A binder to this site on the sensory rhodopsin transducer faced two chemical demands: pairing with the exposed backbone of a β-strand, and covering an adjacent sheet surface where leucine and methionine lay among polar side chains.

The target sequence was: MEAYGEKVWLIPDAYFPTYSSGRFPSHEAVCLLNTGERDANVELTLFFEEREPLTGFCVTCPAARTRHVRMDQLKSEEGHGIPAGVPYSILVQSDIPIVVQYSRMDTTQAEMALMTTMAYQGNGNGR

The starting design was a 64-residue minibinder: GRRRRVRAYVPVEEVDGDEAFGRLLIRSALNRYFPGVRYEARYRYARDPSGQEILAADTDLYEN

Predicted starting complex, target first:
């Protein structure tokens, strides 16, 4: 099966609080779909309001599989975690076409809120 | 088992008004966050506090 999707995706509004209510911690996930016949090698770059971007967040999505990437569990190759409680944006880059969905679980209130959306498709040349 | 509630939603603009696709995205997110948990979702259109139109699923989770 062909690898459907795009190689570049953008999630402009990512955030989770540093506290949670009840048993489910608030967290975010980047979900990757690889319909292709080869493993997708994916790098996430994080952008912030007040600091330089963080790079080196590499994951693999196996051929013909999906992967649920917990942002709160992700570490860069240098061992850095993603700061909680700080707004950020995500650039997702893949060596083959993939499809990207973003979800945020907010458990700071008694009723849990789960927001989901497709990531924004990039054009591969920044335009 | 326990009964918990979650409101799952997707901005309508993100799916260009395609309700079937919106429901698919919501189900995929619910299944990912609550794997193996039986749930019942009731869909409706609403606006969030910023005025953005959303497809919302008021969802009851039946936890063990």
């Amino acid at each position: 099966m062909e690898a459907y999707g795009e190689k570049v995706w953008l999630i402009p509004d990512a955030y989770f609080p540093t506290y949670s209510s009840g048993r489910f911690p608030s967290h975010e996930a980047v979900c990757l779909l690889n319909t292709g016949e080869r493993d997708a090698n994916v790098e996430l770059t994080l952008f912030f309001e007040e600091r330089e971007p963080l790079t080196g967040f590499c994951v693999t999505c196996p051929a013909a599989r999906t992967r649920h990437v917990r942002m709160d569990q992700l570490k860069s190759e240098e061992g850095h975690g993603i700061p909680a409680g700080v707004p950020y944006s995500i650039l997702v880059q893949s060596d083959i076409p993939i499809v990207v969905q973003y979800s945020r679980m907010d458990t700071t209130q008694a009723e849990m809120a789960l927001m989901t959306t497709m990531a924004y498709q990039g054009n591969g040349n920044g335009r | 088992g326990r009964r918990r509630r979650v409101r799952a939603y997707v901005p309508v603009e993100e799916v260009d008004g395609d309700e079937a696709f919106g429901r698919l995205l919501i189900r995929s997110a619910l299944n990912r966050y609550f794997p193996g948990v039986r749930y019942e979702a009731r869909y409706r259109y609403a606006r969030d506090p910023s005025g953005q139109e959303i497809l919302a699923a008021d969802t009851d989770l039946y936890e063990n």

All structures and outcomes described here were predicted by computation, and none was checked by experiment.

Initially, the binder's first strand paired with target M112, L114 and T116, while its first helix lay across the sheet, reaching target H68, Q101 and M118. Each trial mutated the best design so far, the incumbent, and its mutations were kept only if the variant ranked higher.

## Trial 1: Positions 2, 4 and 21

R2→E, R4→S and F21→Y together left the ranking about the same. In the first strand, E2 removed a positive charge near target R23, and S4 grazed target F24 and M112 as arginine had. In the helix, Y21 kept only marginal contact with target M118.

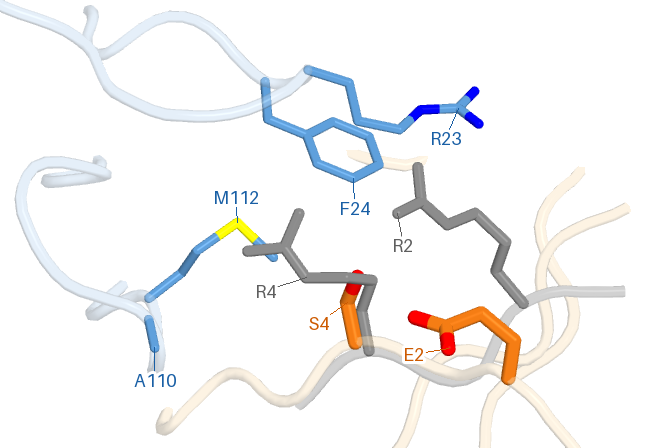
R4→S and R2→E near target R23, F24 and M112, with old side chains gray, new ones orange and target residues blue. In every panel, a dashed line is a polar contact in that particular model; only those that persist from model to model count as bonds in the text.

## Trial 2: Positions 4 and 33

With R4→V and Y33→H, the design ranked about level with the incumbent. V4 remained peripheral. In the helix, H33 gave up tyrosine's hydrogen bonds to the backbone of target A29 and S103, but formed one to target H27, possibly in compensation.

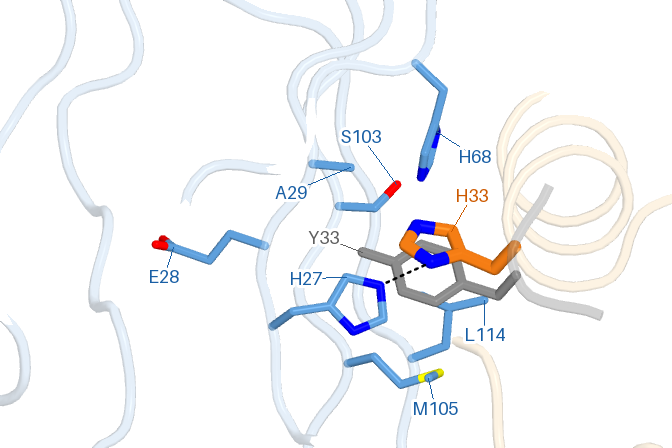
Y33→H among target H27, A29, S103 and L114.

## Trial 3: Positions 8, 33 and 63

The combination A8→V, Y33→N and E63→D ranked lower. Binder A8 and Y33 had both rested on target L114, and E63, in the third strand, on target F24. The variant could not be placed reliably, so its contacts offered no explanation.

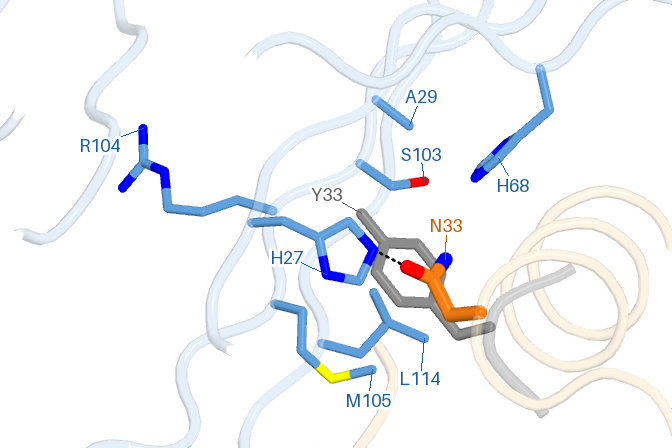
Y33→N beside target H27, S103, M105 and L114.

## Trial 4: Positions 8 and 63

A8→V and E63→D, with Y33 intact, also ranked lower and left the binding mode uncertain. The preceding decline therefore had not required asparagine. Branched valine may have crowded target L114, although the shorter acid at position 63 could not be excluded.

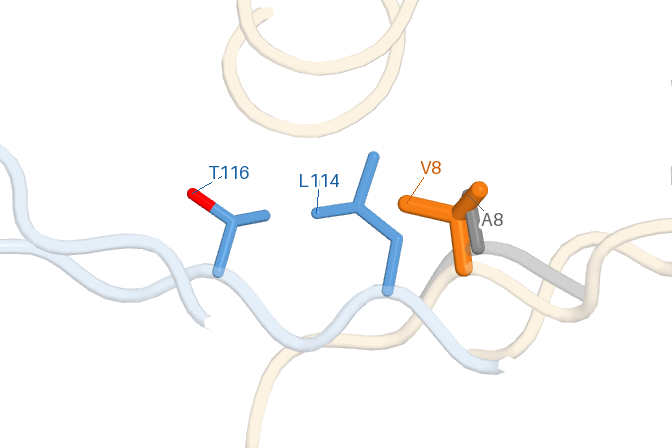
A8→V beside target L114 and T116.

## Trial 5: Positions 8 and 26

Pairing A8→R with I26→L lowered the ranking, and no dependable complex emerged. Binder I26, in the helix, had only brushed target T116, so the likelier cause was a long, charged side chain where alanine had met target L114.

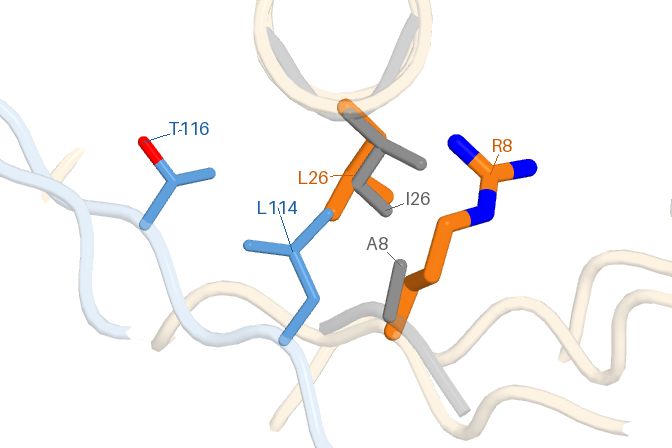
A8→R and I26→L near target L114 and T116.

## Trial 6: Position 9

Y9→W ranked higher and became the incumbent. This first-strand residue kept its backbone hydrogen bonds with target L114 and T116, and its packing on target L114 and M115 spread to A113. The larger indole ring probably covered more nonpolar surface. Binder R5 also gained a salt bridge to target E111.

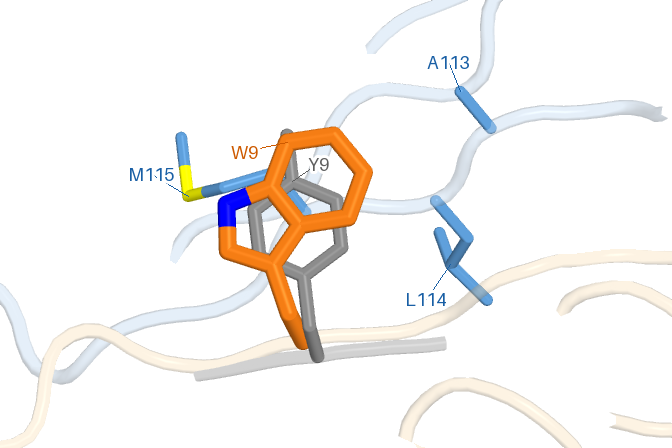
Y9→W against target A113, L114 and M115.

## Trial 7: Position 29

A29→F ranked far lower. The binder's alanine had fitted against target L114 and T116, whereas the variant had no trustworthy docking arrangement. A phenyl ring was presumably too bulky for the space between helix and sheet.

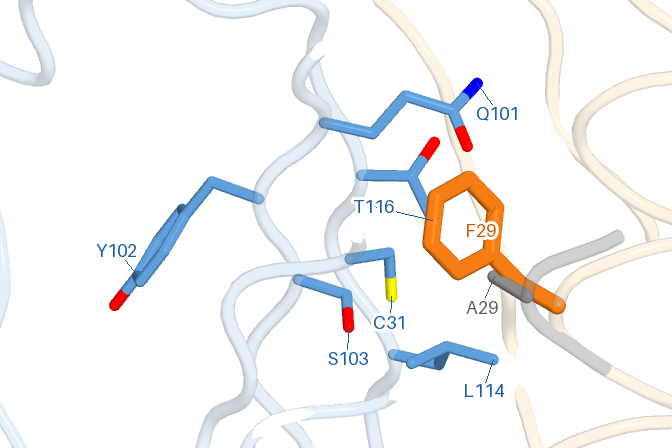
A29→F among target Q101, S103, L114 and T116.

## Trial 8: Position 8

After A8→W, the design ranked far lower and lacked a well-defined placement. This mutation isolated position 8, and together with the valine and arginine variants it suggested that target L114 left room for little more than a methyl group.

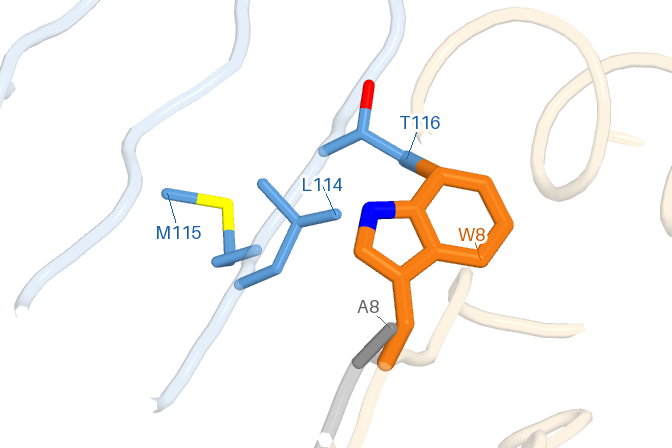
A8→W beside target L114, M115 and T116.

## Trial 9: Positions 4 and 10

R4→Y with V10→T ranked higher, and both first-strand mutations were retained. In the incumbent, R4 had touched target M112 and hydrogen-bonded to the backbone of target S21 and A110; Y4 instead lay against the target's loop residues R23 and F24. T10, similar in shape to valine, still packed against target T116 and added a hydrogen bond to its backbone. Either change could have supplied the gain.

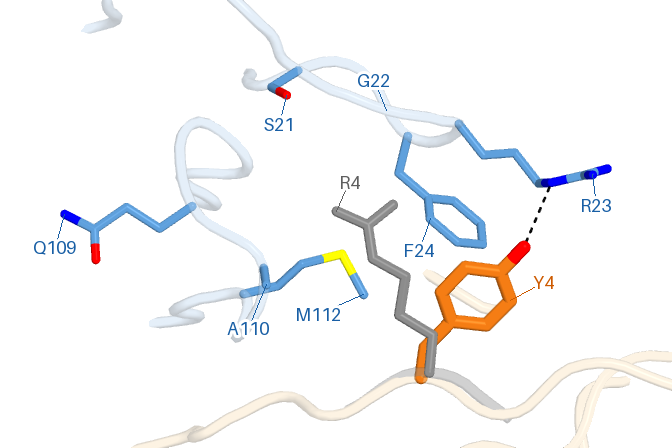
R4→Y near target S21, R23, F24, A110 and M112.

## Trial 10: Position 26

I26→L alone made no appreciable difference to the ranking and was not kept. Both isomers only skimmed target T116, which strengthened the inference that arginine had caused the decline in trial 5.

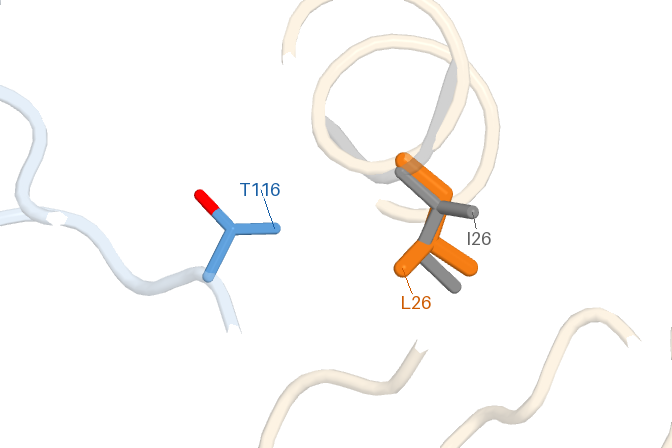
I26→L near target T116.

## Trial 11: Positions 14, 32 and 49

A variant carrying E14→S, R32→N and P49→A ranked higher and replaced the incumbent. In the helix, N32 preserved the packing on target H68 and added a hydrogen bond, as suits an amide beside an imidazole. In the binder's loops, position 14 stayed at the fringe of target T117 and M118, and position 49 had no persistent partner. N32 was thus the most plausible contributor, though it was never tested alone.

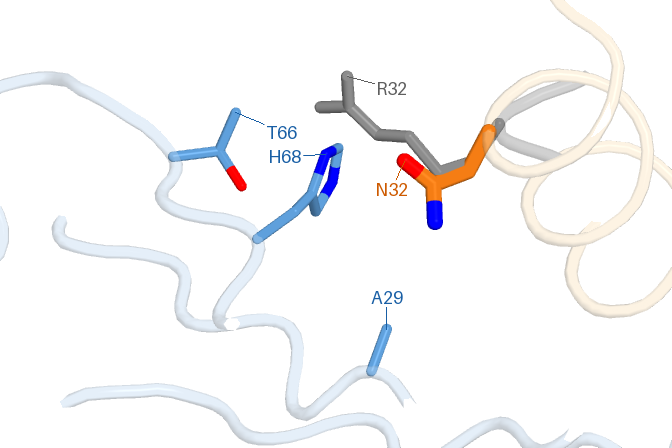
R32→N near target A29, T66 and H68.

## Trial 12: Position 30

L30→Q sent the design far lower in the ranking, with no reliable bound arrangement. The helix leucine had packed against target L114, and a polar amide was probably costly to bury in its place.

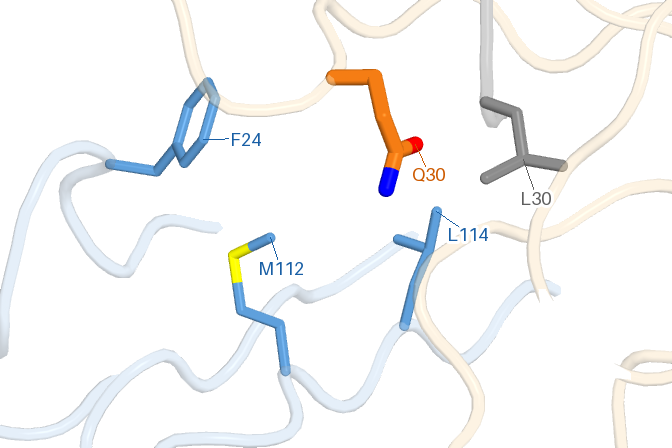
L30→Q, overlaid on the incumbent's pose, near target F24, M112 and L114.

## Trial 13: Position 34

The F34→I variant ranked lower. From the loop after the helix, phenylalanine had reached target F24, M105 and M112; isoleucine touched only F24. Binder L25 also lost its hydrogen bond and packing with target Q101. The shorter, branched side chain apparently could not span the patch that the ring had covered.

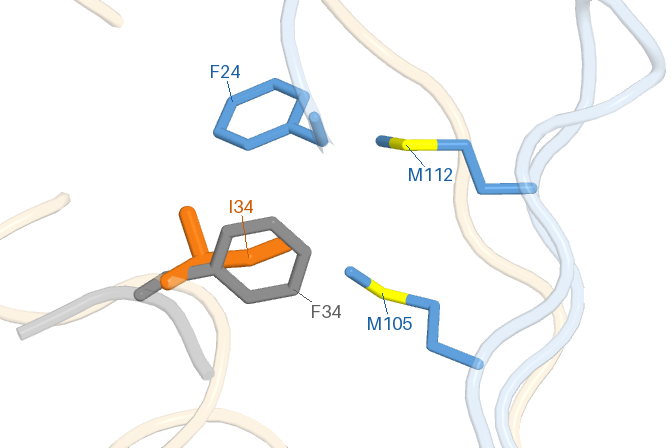
F34→I beside target F24, M105 and M112.

## Trial 14: Positions 4, 25 and 29

Together, Y4→F, L25→A and A29→S ranked far lower and yielded no credible complex. Truncating L25 may have removed its packing on target Q101 and M118, and serine may have put a hydroxyl against target L114. Neither effect could be separated from the loss of the Y4 hydroxyl.

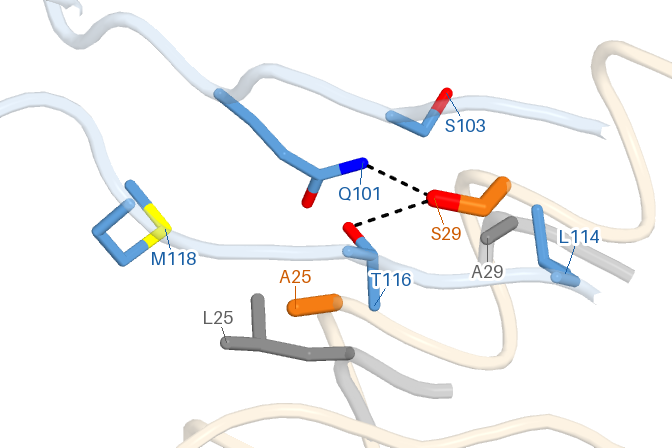
A29→S and L25→A near target Q101, L114, T116 and M118.

## Trial 15: Positions 4 and 33

Y4→R combined with Y33→H ranked lower. R4 exchanged packing on target R23 and F24 for contact with target M112 and hydrogen bonds to the nearby backbone. H33 bonded to target H27 but lost the backbone bonds to target A29 and S103. Because histidine had been tolerated in trial 2, the reversion at position 4 may have mattered more.

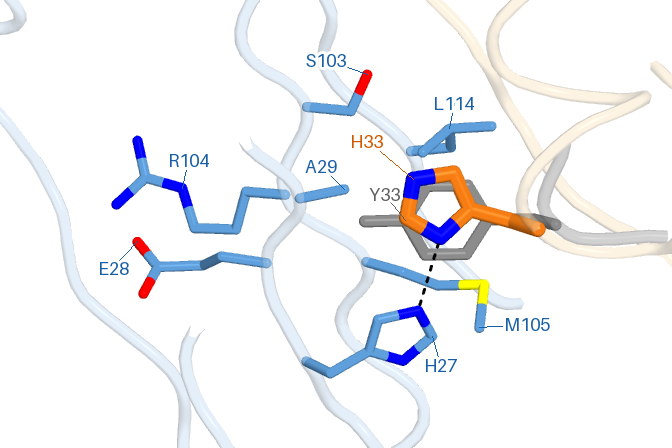
Y33→H among target H27, A29, S103 and M105.

## Trial 16: Positions 4, 21 and 25

Introducing Y4→W, F21→V and L25→S gave a lower rank. W4 kept its contacts with target R23 and F24 and added M112, but both helix positions lost their packing on target M118. S25 hydrogen-bonded to target Q101, while binder S28 ceased to. The losses along the helix seemed the likelier explanation.

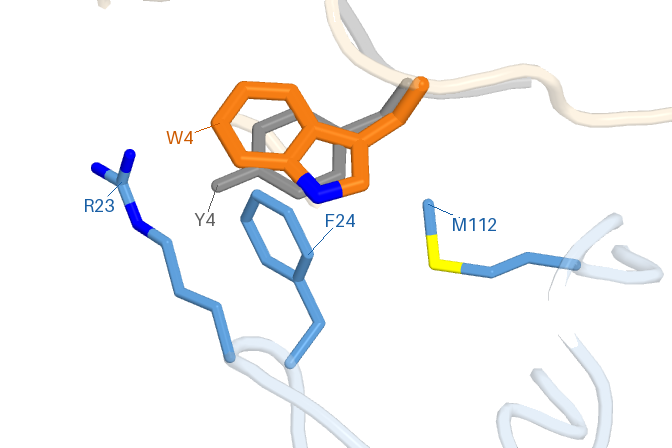
Y4→W against target R23, F24 and M112.

## Trial 17: Position 61

L61→Q ranked lower. This third-strand leucine had scarcely met target M112, and glutamine made no lasting contact. Binder D58 came near the like-charged target E111, yet binder Y4 gained interactions with target R23 and M112. The contacts did not clearly explain the result.

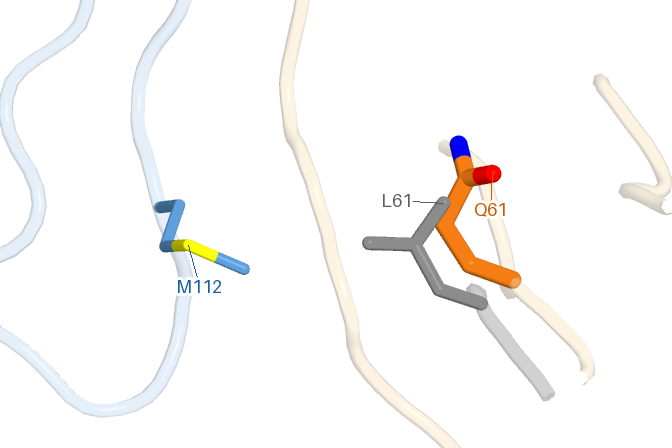
L61→Q near target M112.

## Trial 18: Positions 5, 21 and 26

R5→K, F21→L and I26→M placed the design lower than the incumbent. K5 kept its backbone pairing with target M112 but touched target E111 without a salt bridge. L21 lost target M118, M26 stayed marginal, and binder W9 no longer packed on target A113 and L114. Several small losses may have accumulated.

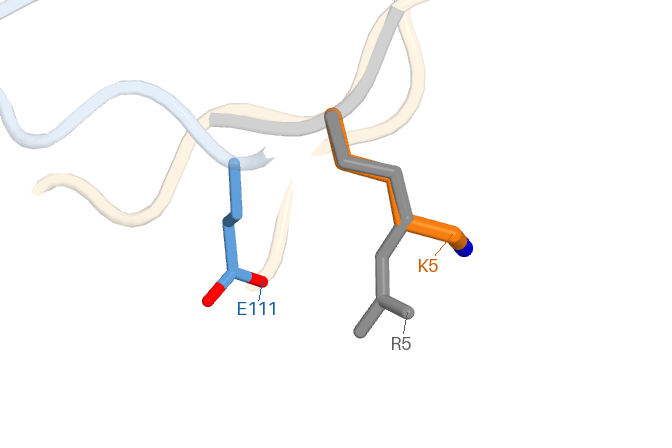
R5→K beside target E111.

## Trial 19: Position 7

With R7→Y, the rank was essentially unchanged and the incumbent stood. Tyrosine added packing on target E111 and preserved the backbone hydrogen bonds with target M112 and L114, suggesting that this position contributed chiefly through its main chain.

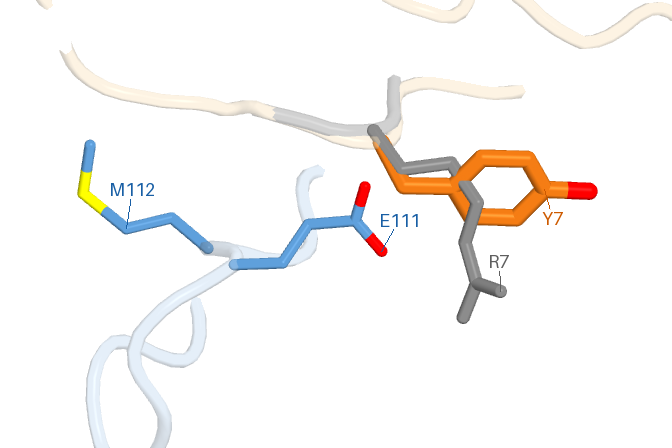
R7→Y near target E111 and M112.

## What the predictions favored

The best design, from trial 11, carried R4→Y, Y9→W, V10→T, E14→S, R32→N and P49→A. It ranked far higher than the start, with a confidently predicted interface.

Its sequence was: GRRYRVRAWTPVESVDGDEAFGRLLIRSALNNYFPGVRYEARYRYARDASGQEILAADTDLYEN

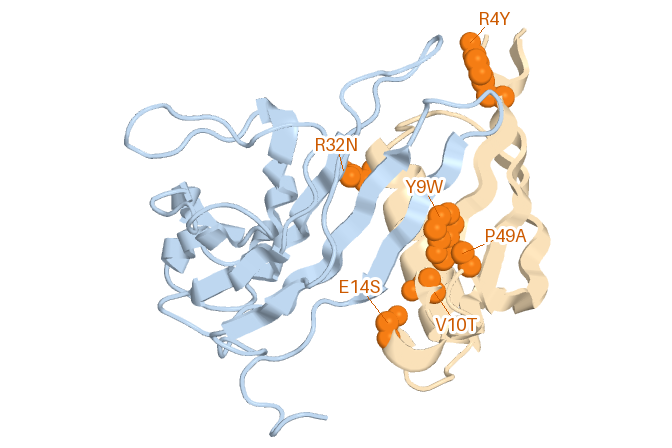
The final complex, with the target pale blue, the binder pale orange and side chains differing from the start as orange spheres.

The predictions favored a binder strand paired through positions 5, 7 and 9 with target M112, L114 and T116. Tryptophan at position 9 was the only improvement shown in isolation. Tyrosine at 4 against target R23 and F24, threonine at 10 by target T116, and asparagine at 32 by target H68 were favored within combinations, while arginine at 5 supplied a salt bridge to target E111.

Around target L114, the models preferred small side chains at binder positions 8 and 29 and hydrophobic leucine at 30. Phenylalanine at 34 covered target F24, M105 and M112, and tyrosine at 33 combined packing with hydrogen bonds to the target backbone. Less directly, the trials supported large hydrophobic residues at 21 and 25 over target M118. The changes to avoid were bulk at 8 or 29, a polar replacement for leucine at 30 or 61, and loss of the ring at 34.